The target was a phage protein of the Gp13 family, from Aeromonas.

Target sequence: MVEIRPITEHDIITLAPELKEFDLLELRATTNIPVTTALTETIAASDEAFSFTYNGEIVGMFGCQKRSTGAVVWMVSNDRIAEFPKTATKQAIAIIDAWAAQHRLLWNYVYSGNERSIAWLKLLGFSIHATVQSYGSHNEPYHCMIKEG

Starting binder sequence: MILKFKDEEELLDFLVVFYNSFDDEYKNKFDTEEALKKELRKVIKKIKEKSGGNYIVDLADIFDYILELIYR

A model of the two together, with the target as the first chain:
Amino acid sequence: MVEIRPITEHDIITLAPELKEFDLLELRATTNIPVTTALTETIAASDEAFSFTYNGEIVGMFGCQKRSTGAVVWMVSNDRIAEFPKTATKQAIAIIDAWAAQHRLLWNYVYSGNERSIAWLKLLGFSIHATVQSYGSHNEPYHCMIKEG
Amino acid sequence: MILKFKDEEELLDFLVVFYNSFDDEYKNKFDTEEALKKELRKVIKKIKEKSGGNYIVDLADIFDYILELIYR
């Protein structure tokens, strides 16, 4: 049974060492601090944030941060999300739709090679509005994915 | 992702390319590249103020600044 609920400290401690490779890369590219600390700071900066659980076990988290133009949406998970992507999407749709209505514009950037996250964002109603070449040591382009409310 | 640029010209060139990466239907209507660069220099000023006079910026902040130009 997939549930969306408030994030607990135990969720952070449990999920951080299990994060998918692309999620780790994204977190570490913006900080040089421990993953648990980076995740905690992301949650603290969020206007809302939730845990995804399956049969009581943490699978992922998502949240939003209000910005001048709208809100940035962030999402992280372990590999178990692959077992129920449609179910997780159904549970998240109402929340994402409410955020789009509230903030008018939701955006997220994602590595172009992160096909699973791109597919999931499309199911949530995001579409690709730009593809920007990566700068520095990473050669993968980034997609700017946007959902309008 | 933290990006580091060696001077203002390099950052400005990157921002011009970044802005132009959006599909034409979403881009705001700057009549000339010089008009766009004028607004992007204001963005660079914000970046320098935040970074203590350097050309170091989080990619997420670049997205936020550019989306503000596109959707305001």
């Amino acid at each position: 049974m997939v549930e969306i609920r408030p994030i607990t400290e135990h969720d952070i401690i449990t999920l951080a060492p299990e994060l998918k490779e692309f999620d780790l890369l994204e977190l570490r590219a913006t900080t040089n601090i421990p993953v648990t600390t980076a995740l905690t700071e992301t949650i603290a900066a969020s206007d809302e944030a939730f845990s995804f659980t399956y049969n009581g076990e943490i699978v992922g988290m998502f949240g939003c941060q209000k910005r001048s133009t709208g809100a940035v949406v962030w999402m992280v998970s372990n590999d178990r999300i692959a077992e129920f992507p449609k179910t997780a999407t159904k549970q998240a749709i109402a929340i994402i739709d409410a955020w789009a209505a509230q903030h008018r514009l939701l955006w997220n950037y994602v590595y172009s090679g992160n096909e699973r996250s791109i597919a999931w964002l499309k199911l949530l109603g995001f579409s690709i509005h730009a593809t920007v070449q990566s700068y520095g040591s990473h050669n993968e382009p980034y997609h700017c994915m946007i959902k309008e409310g | 992702m933290i990006l580091k640029f060696k001077d203002e010209e390099e950052l400005l060139d990157f921002l011009v390319v970044f802005y132009n990466s959006f599909d034409d239907e979403y881009k705001n209507k700057f009549d000339t590249e010089e008009a766009l660069k004028k607004e992007l220099r204001k963005v660079i000023k914000k970046i320098k103020e935040k970074s203590g006079g350097n050309y170091i910026v989080d990619l997420a902040d670049i997205f936020d600044y550019i989306l503000e130009l596109i959707y305001r």

All structures and binding outcomes described here were computed, not measured.

Round 1 made the binder changes A60->E + Y71->M, both in helix 3. A60 had only grazed target R67, W107 and Y109, while Y71 rested on target L105. Swapped into the starting design, the pair impaired predicted binding and was dropped. No reliable pose emerged, so contacts could not explain the loss, and neither change could be blamed alone.

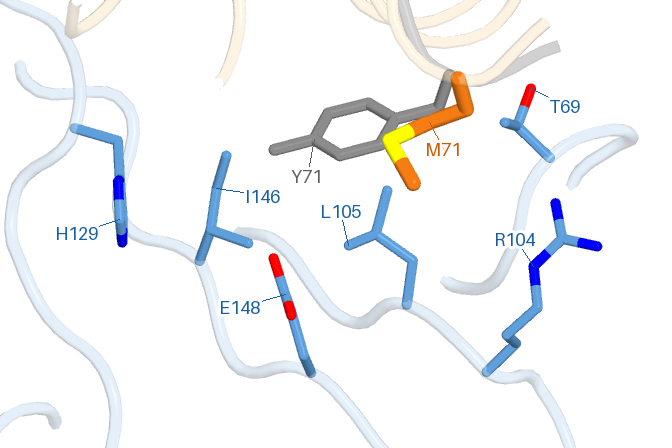
Y71->M near target T69, L105 and E148, with the old side chain gray, the new one orange and target residues blue. Throughout, dashed lines are the polar contacts of just the one model drawn; the text goes by what most predictions agree on, which may be fewer bonds.

Round 2 tried L67->F in helix 3, where the leucine touched target T69 and W107. The short version: likely no change in binding, so leucine stayed. The ring additionally reached target L105 and I146, but binder S21 and F22 lost contacts, perhaps cancelling the benefit.

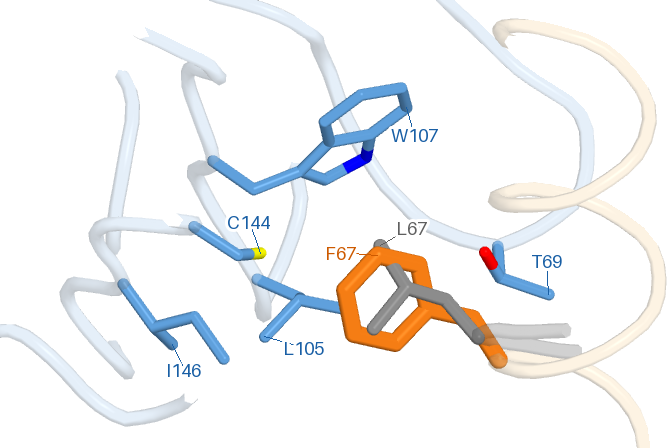
L67->F among target T69, L105, W107, C144 and I146.

Round 3 made N20->Y at a helix 1 position with no lasting target contact. According to the prediction, the variant bound worse than the starting design, and it was set aside. Its placement on the target was uncertain, leaving the cause unexplained.

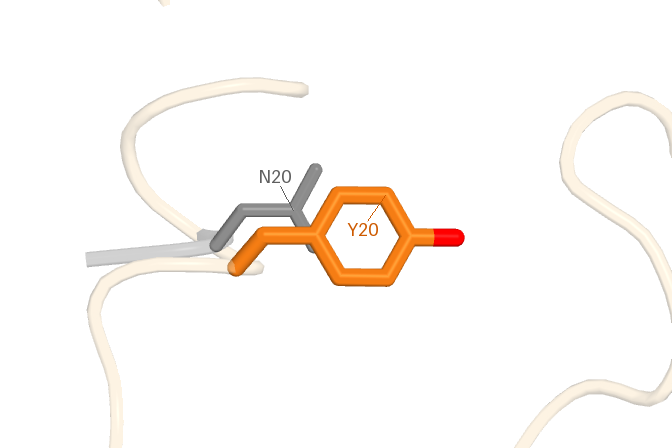
N20->Y, with no target residue close enough to draw.

Round 4 tested F5->E, replacing a loop residue that lay against target Y135. Predicted affinity held, and the change was not kept. The glutamate made no persistent contact, which suggested that the ring was dispensable, although new contacts from binder D23 and Y26 may have compensated.

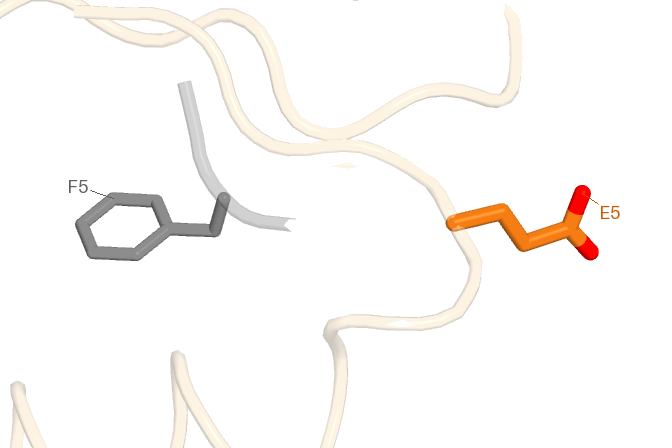
F5->E, with the old binder laid onto the new pose and no target residue near enough to draw.

Round 5 combined I2->V + L67->H. I2, in strand 1, had brushed target A29 and T30, while L67 sat on target T69 and W107. Introduced together, the changes weakened modelled binding and were discarded. There was no dependable pose to inspect. A polar histidine may have suited that largely hydrophobic patch poorly, but its effect was not isolated.

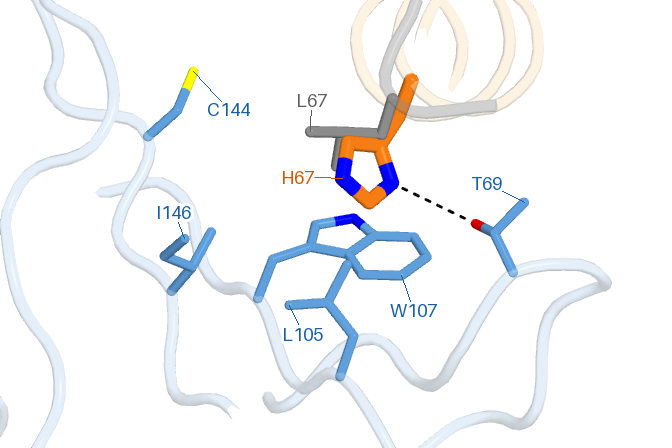
L67->H among target T69, L105, W107, C144 and I146.

Round 6 made F14->S in helix 1, where the ring leaned on target Y135. In short, binding was likely unchanged, and F14 stayed. Serine still touched target Y135 and added a hydrogen bond to it, possibly making up for the lost nonpolar surface.

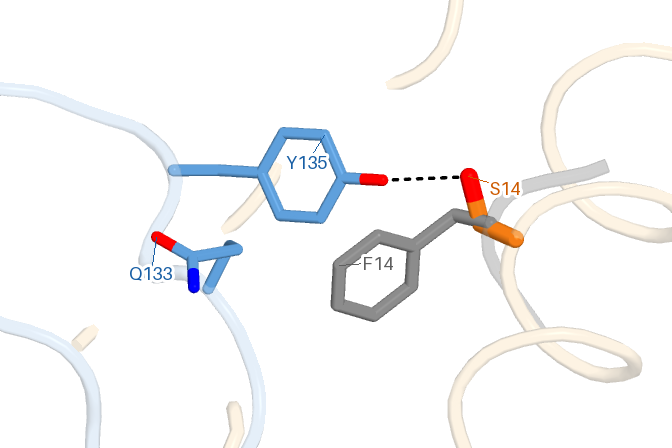
F14->S beside target Q133 and Y135.

Round 7 paired F22->Y + L67->V. The loop residue F22 had covered target H129, A130 and C144, and L67 met target T69 and W107. The variant was predicted to bind about as well as the starting design, which remained the best design so far. Tyrosine kept the same partners, while valine held only target W107. A new hydrogen bond from binder D64 to that tryptophan may have offset the reduced packing.

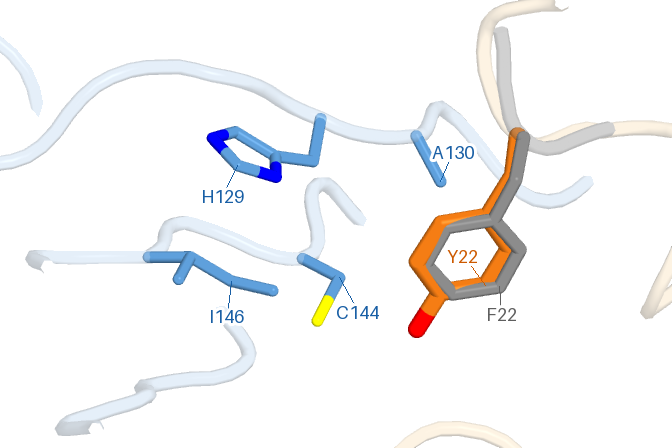
F22->Y against target H129, A130, C144 and I146.

Round 8 changed two loop residues, M1->V + Y26->F. M1 had touched target A29 and Y142, and Y26 packed against and hydrogen-bonded to target H129. Computed affinity held steady, and neither change was retained. Valine preserved methionine's contacts. Phenylalanine, lacking the hydroxyl, lost the hydrogen bond but touched both target H129 and I146, apparently an even trade.

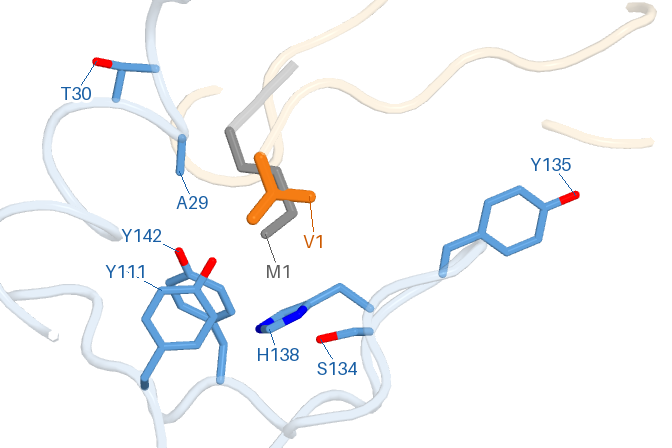
M1->V near target A29, T30, Y135 and Y142.

Round 9 tried V17->Q in helix 1, where valine had no consistent target partner. Placed in the starting design, the change boosted predicted binding and gave the new best design so far. Glutamine packed against target Q133, probably because its longer, polar side chain could reach and suit a polar neighbour. Binder I2, F63 and E68 also gained contacts.

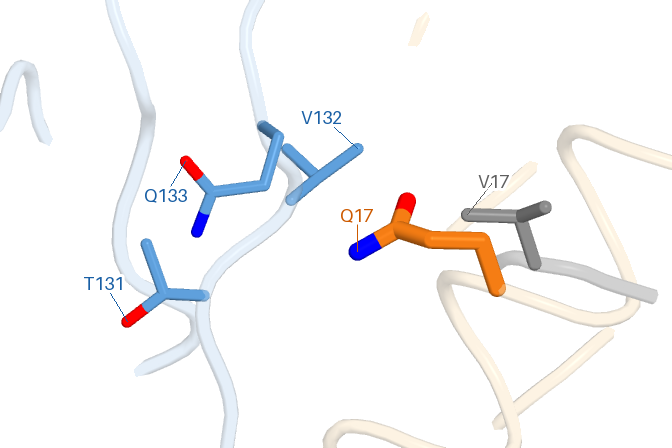
V17->Q beside target T131, V132 and Q133.

Round 10 added F18->Y + L67->N to the Q17 design. There, F18 in helix 1 contacted target A130, V132 and C144, and L67 contacted target W107 and C144. The verdict: likely worse binding, so both were dropped. Tyrosine traded target C144 for T131, and asparagine kept only target W107. Added polarity on a hydrophobic surface was a plausible cause, though either change could have been responsible.

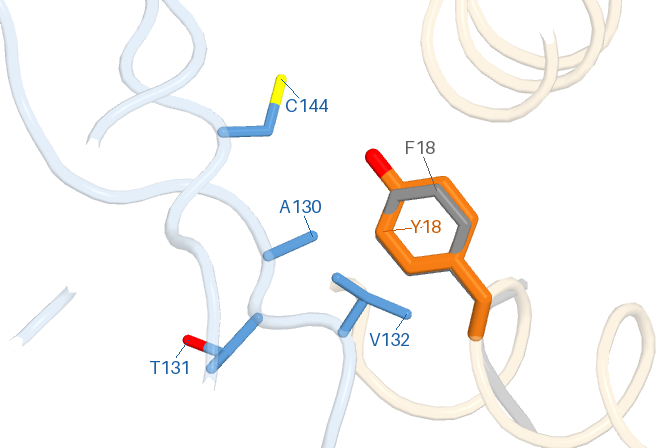
F18->Y near target A130, T131, V132 and C144.

Round 11 tested S21->D + E68->I. S21, in helix 1, had touched target A130 and hydrogen-bonded to the backbone of target T131. E68, in helix 3, hydrogen-bonded to target S68 and touched target T69. By the prediction, this variant bound worse than the best design so far and was not kept. Aspartate lay against target T131 and V132, and isoleucine against target T69, but both hydrogen bonds were gone, which may explain the decline.

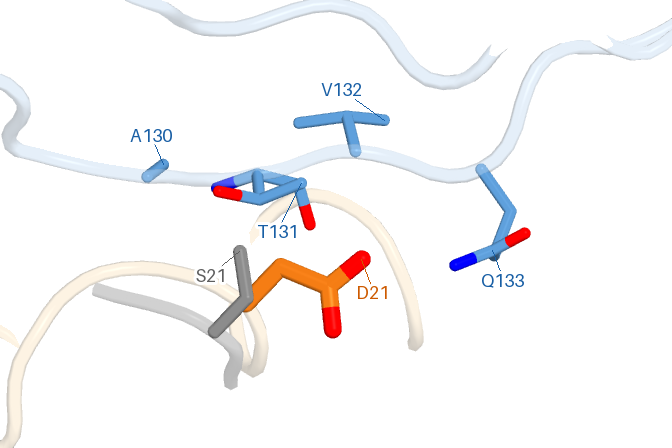
S21->D alongside target A130, T131, V132 and Q133.

Round 12 made F5->L at the loop position resting on target Y135. Expected affinity stayed level, and F5 remained. Leucine kept that contact. Since glutamate had also been tolerated, this side chain probably contributed little.

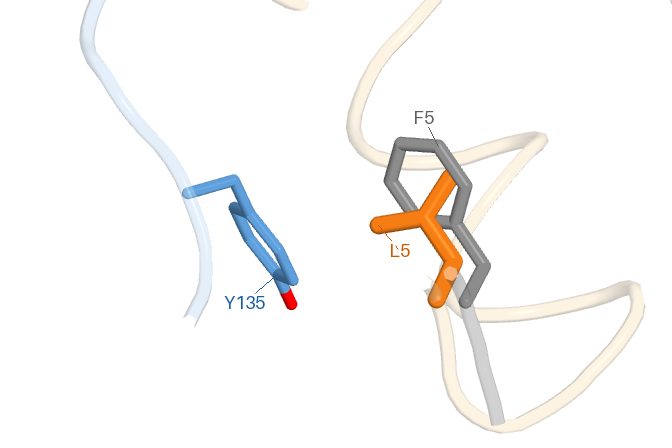
F5->L next to target Y135.

Round 13 tried F14->Y, where the helix 1 ring touched target V132 and Y135. Swapped into the best design so far, it did not appreciably alter predicted binding and was left out. Tyrosine stayed on target Y135 and hydrogen-bonded to the backbone of target Q133. Losses elsewhere, including the salt bridge from binder D61 to target R67, may have balanced that gain.

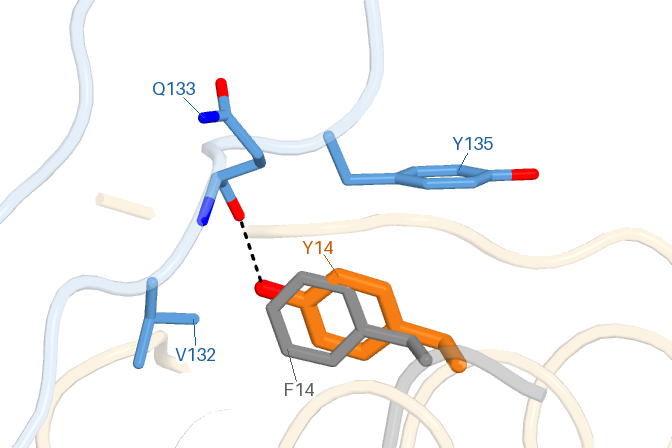
F14->Y near target V132, Q133 and Y135.

Round 14 combined A60->I + L67->F in helix 3. In the best design so far, A60 touched target Y109, and L67 touched target W107 and C144. The short version: likely far better binding, and both changes were carried forward. Isoleucine reached target R67, V72 and W107, while phenylalanine spread over target T69, L105, W107, C144 and I146. The larger hydrophobic side chains probably filled space around the tryptophan. L67->F alone had been neutral before Q17 was present, hinting that I60 or the combination mattered, but I60 was never tested alone.

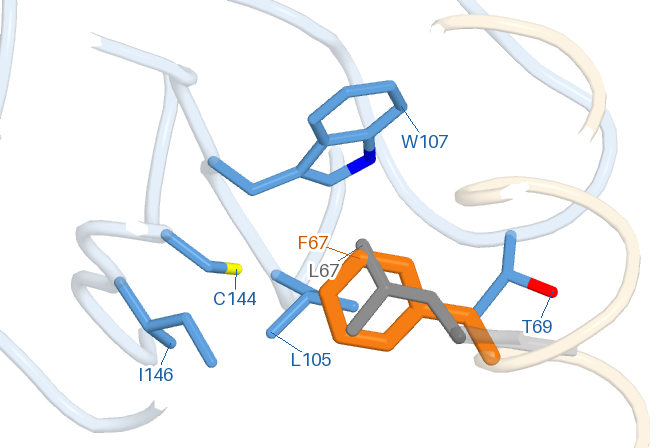
L67->F surrounded by target T69, L105, W107, C144 and I146.

Round 15 made F18->V in helix 1, where the ring now lay on target T131 and V132. According to the prediction, the variant bound better, and it became the best design so far. Valine touched only target V132, but binder D58 gained a salt bridge to target R28, and binder D64 and E68 gained packing on target W107 and S68, respectively. A smaller nonpolar residue may have let the binder settle more favourably.

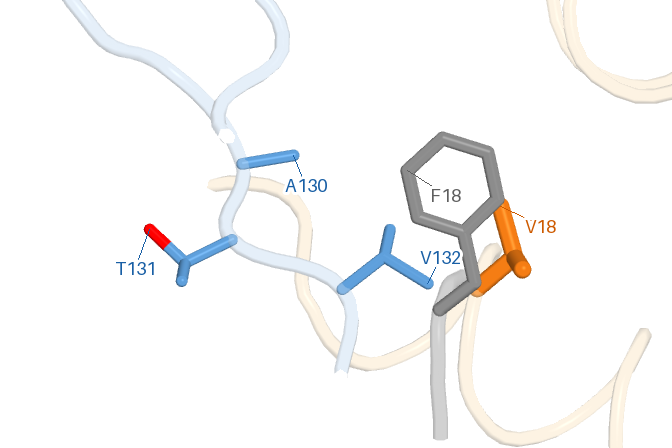
F18->V beside target A130, T131 and V132.

Round 16 tested D23->H + I60->V. The loop residue D23 had held target H129 through packing, a backbone-to-backbone hydrogen bond and further hydrogen bonding. I60 contacted target R67, V72, W107 and Y109. As a result of the pair, predicted affinity fell sharply, and both were rejected. Histidine kept only the packing and backbone pairing, valine no longer reached target V72 or Y109, and binder D58 lost its salt bridge. Either change, or both, could have driven the drop.

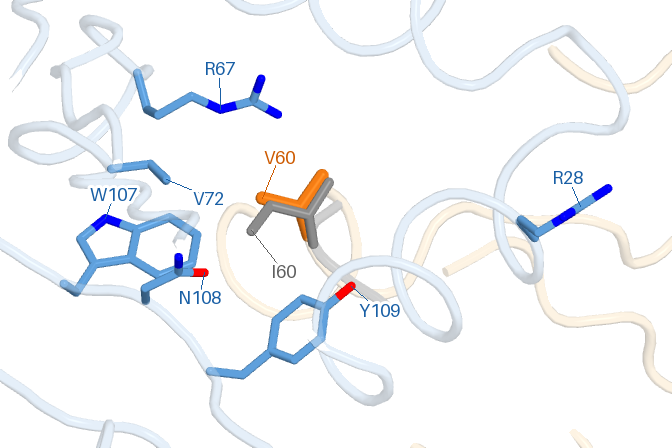
I60->V near target R28, R67, V72, W107 and Y109.

Round 17 tried K4->W in strand 1, where lysine had no stable target contact. Put into the best design so far, the change left modelled binding about the same and was not adopted. W4 hydrogen-bonded to target Y135 through its backbone, while binder D58's salt bridge disappeared. The large ring found no steady partner, which probably explained why it added nothing.

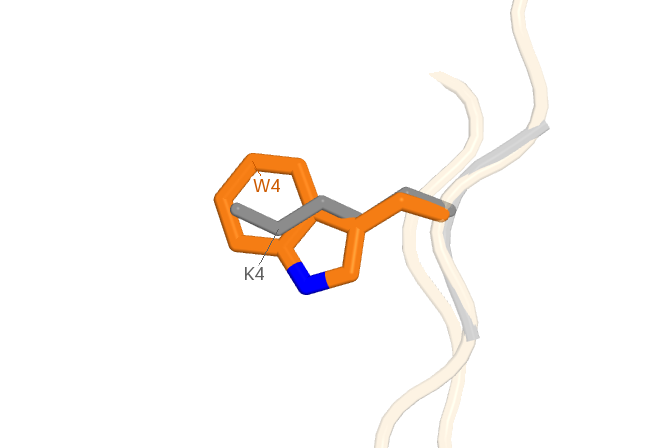
K4->W, with no target residue close enough to draw.

The best design overall carried V17->Q + F18->V + A60->I + L67->F. It had a confidently modelled interface and was predicted to bind far better than the start.

Final binder sequence: MILKFKDEEELLDFLVQVYNSFDDEYKNKFDTEEALKKELRKVIKKIKEKSGGNYIVDLIDIFDYIFELIYR

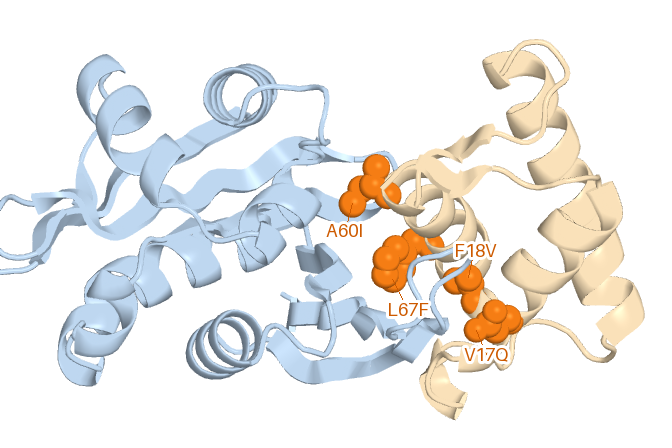
The whole final complex, with the target pale blue, the binder pale orange and side chains that differ from the start as orange spheres.

The predictions favoured a binder whose helix 3 covered the target's strands around W107, Y109 and C144 with substantial hydrophobic side chains: isoleucine at 60 together with phenylalanine at 67, beside the unvaried L59 and F63. Acidic residues bordered this core, with binder D61 and D64 pairing with target R67, and binder D58 with target R28. Along target V132 and Q133, the preference was for a long polar glutamine at binder position 17 and a compact nonpolar valine at 18. Binder D23 and aromatic residues at 22 and 26 covered the region around target H129. Binder positions 1, 4, 5 and 14 tolerated the replacements tried.

The predictions argued against tyrosine at binder position 20. On the less certain evidence of paired changes, they also disfavoured polar residues at 67, glutamate at 60 with methionine at 71, aspartate at 21 with isoleucine at 68, and above all shortening I60 while replacing D23.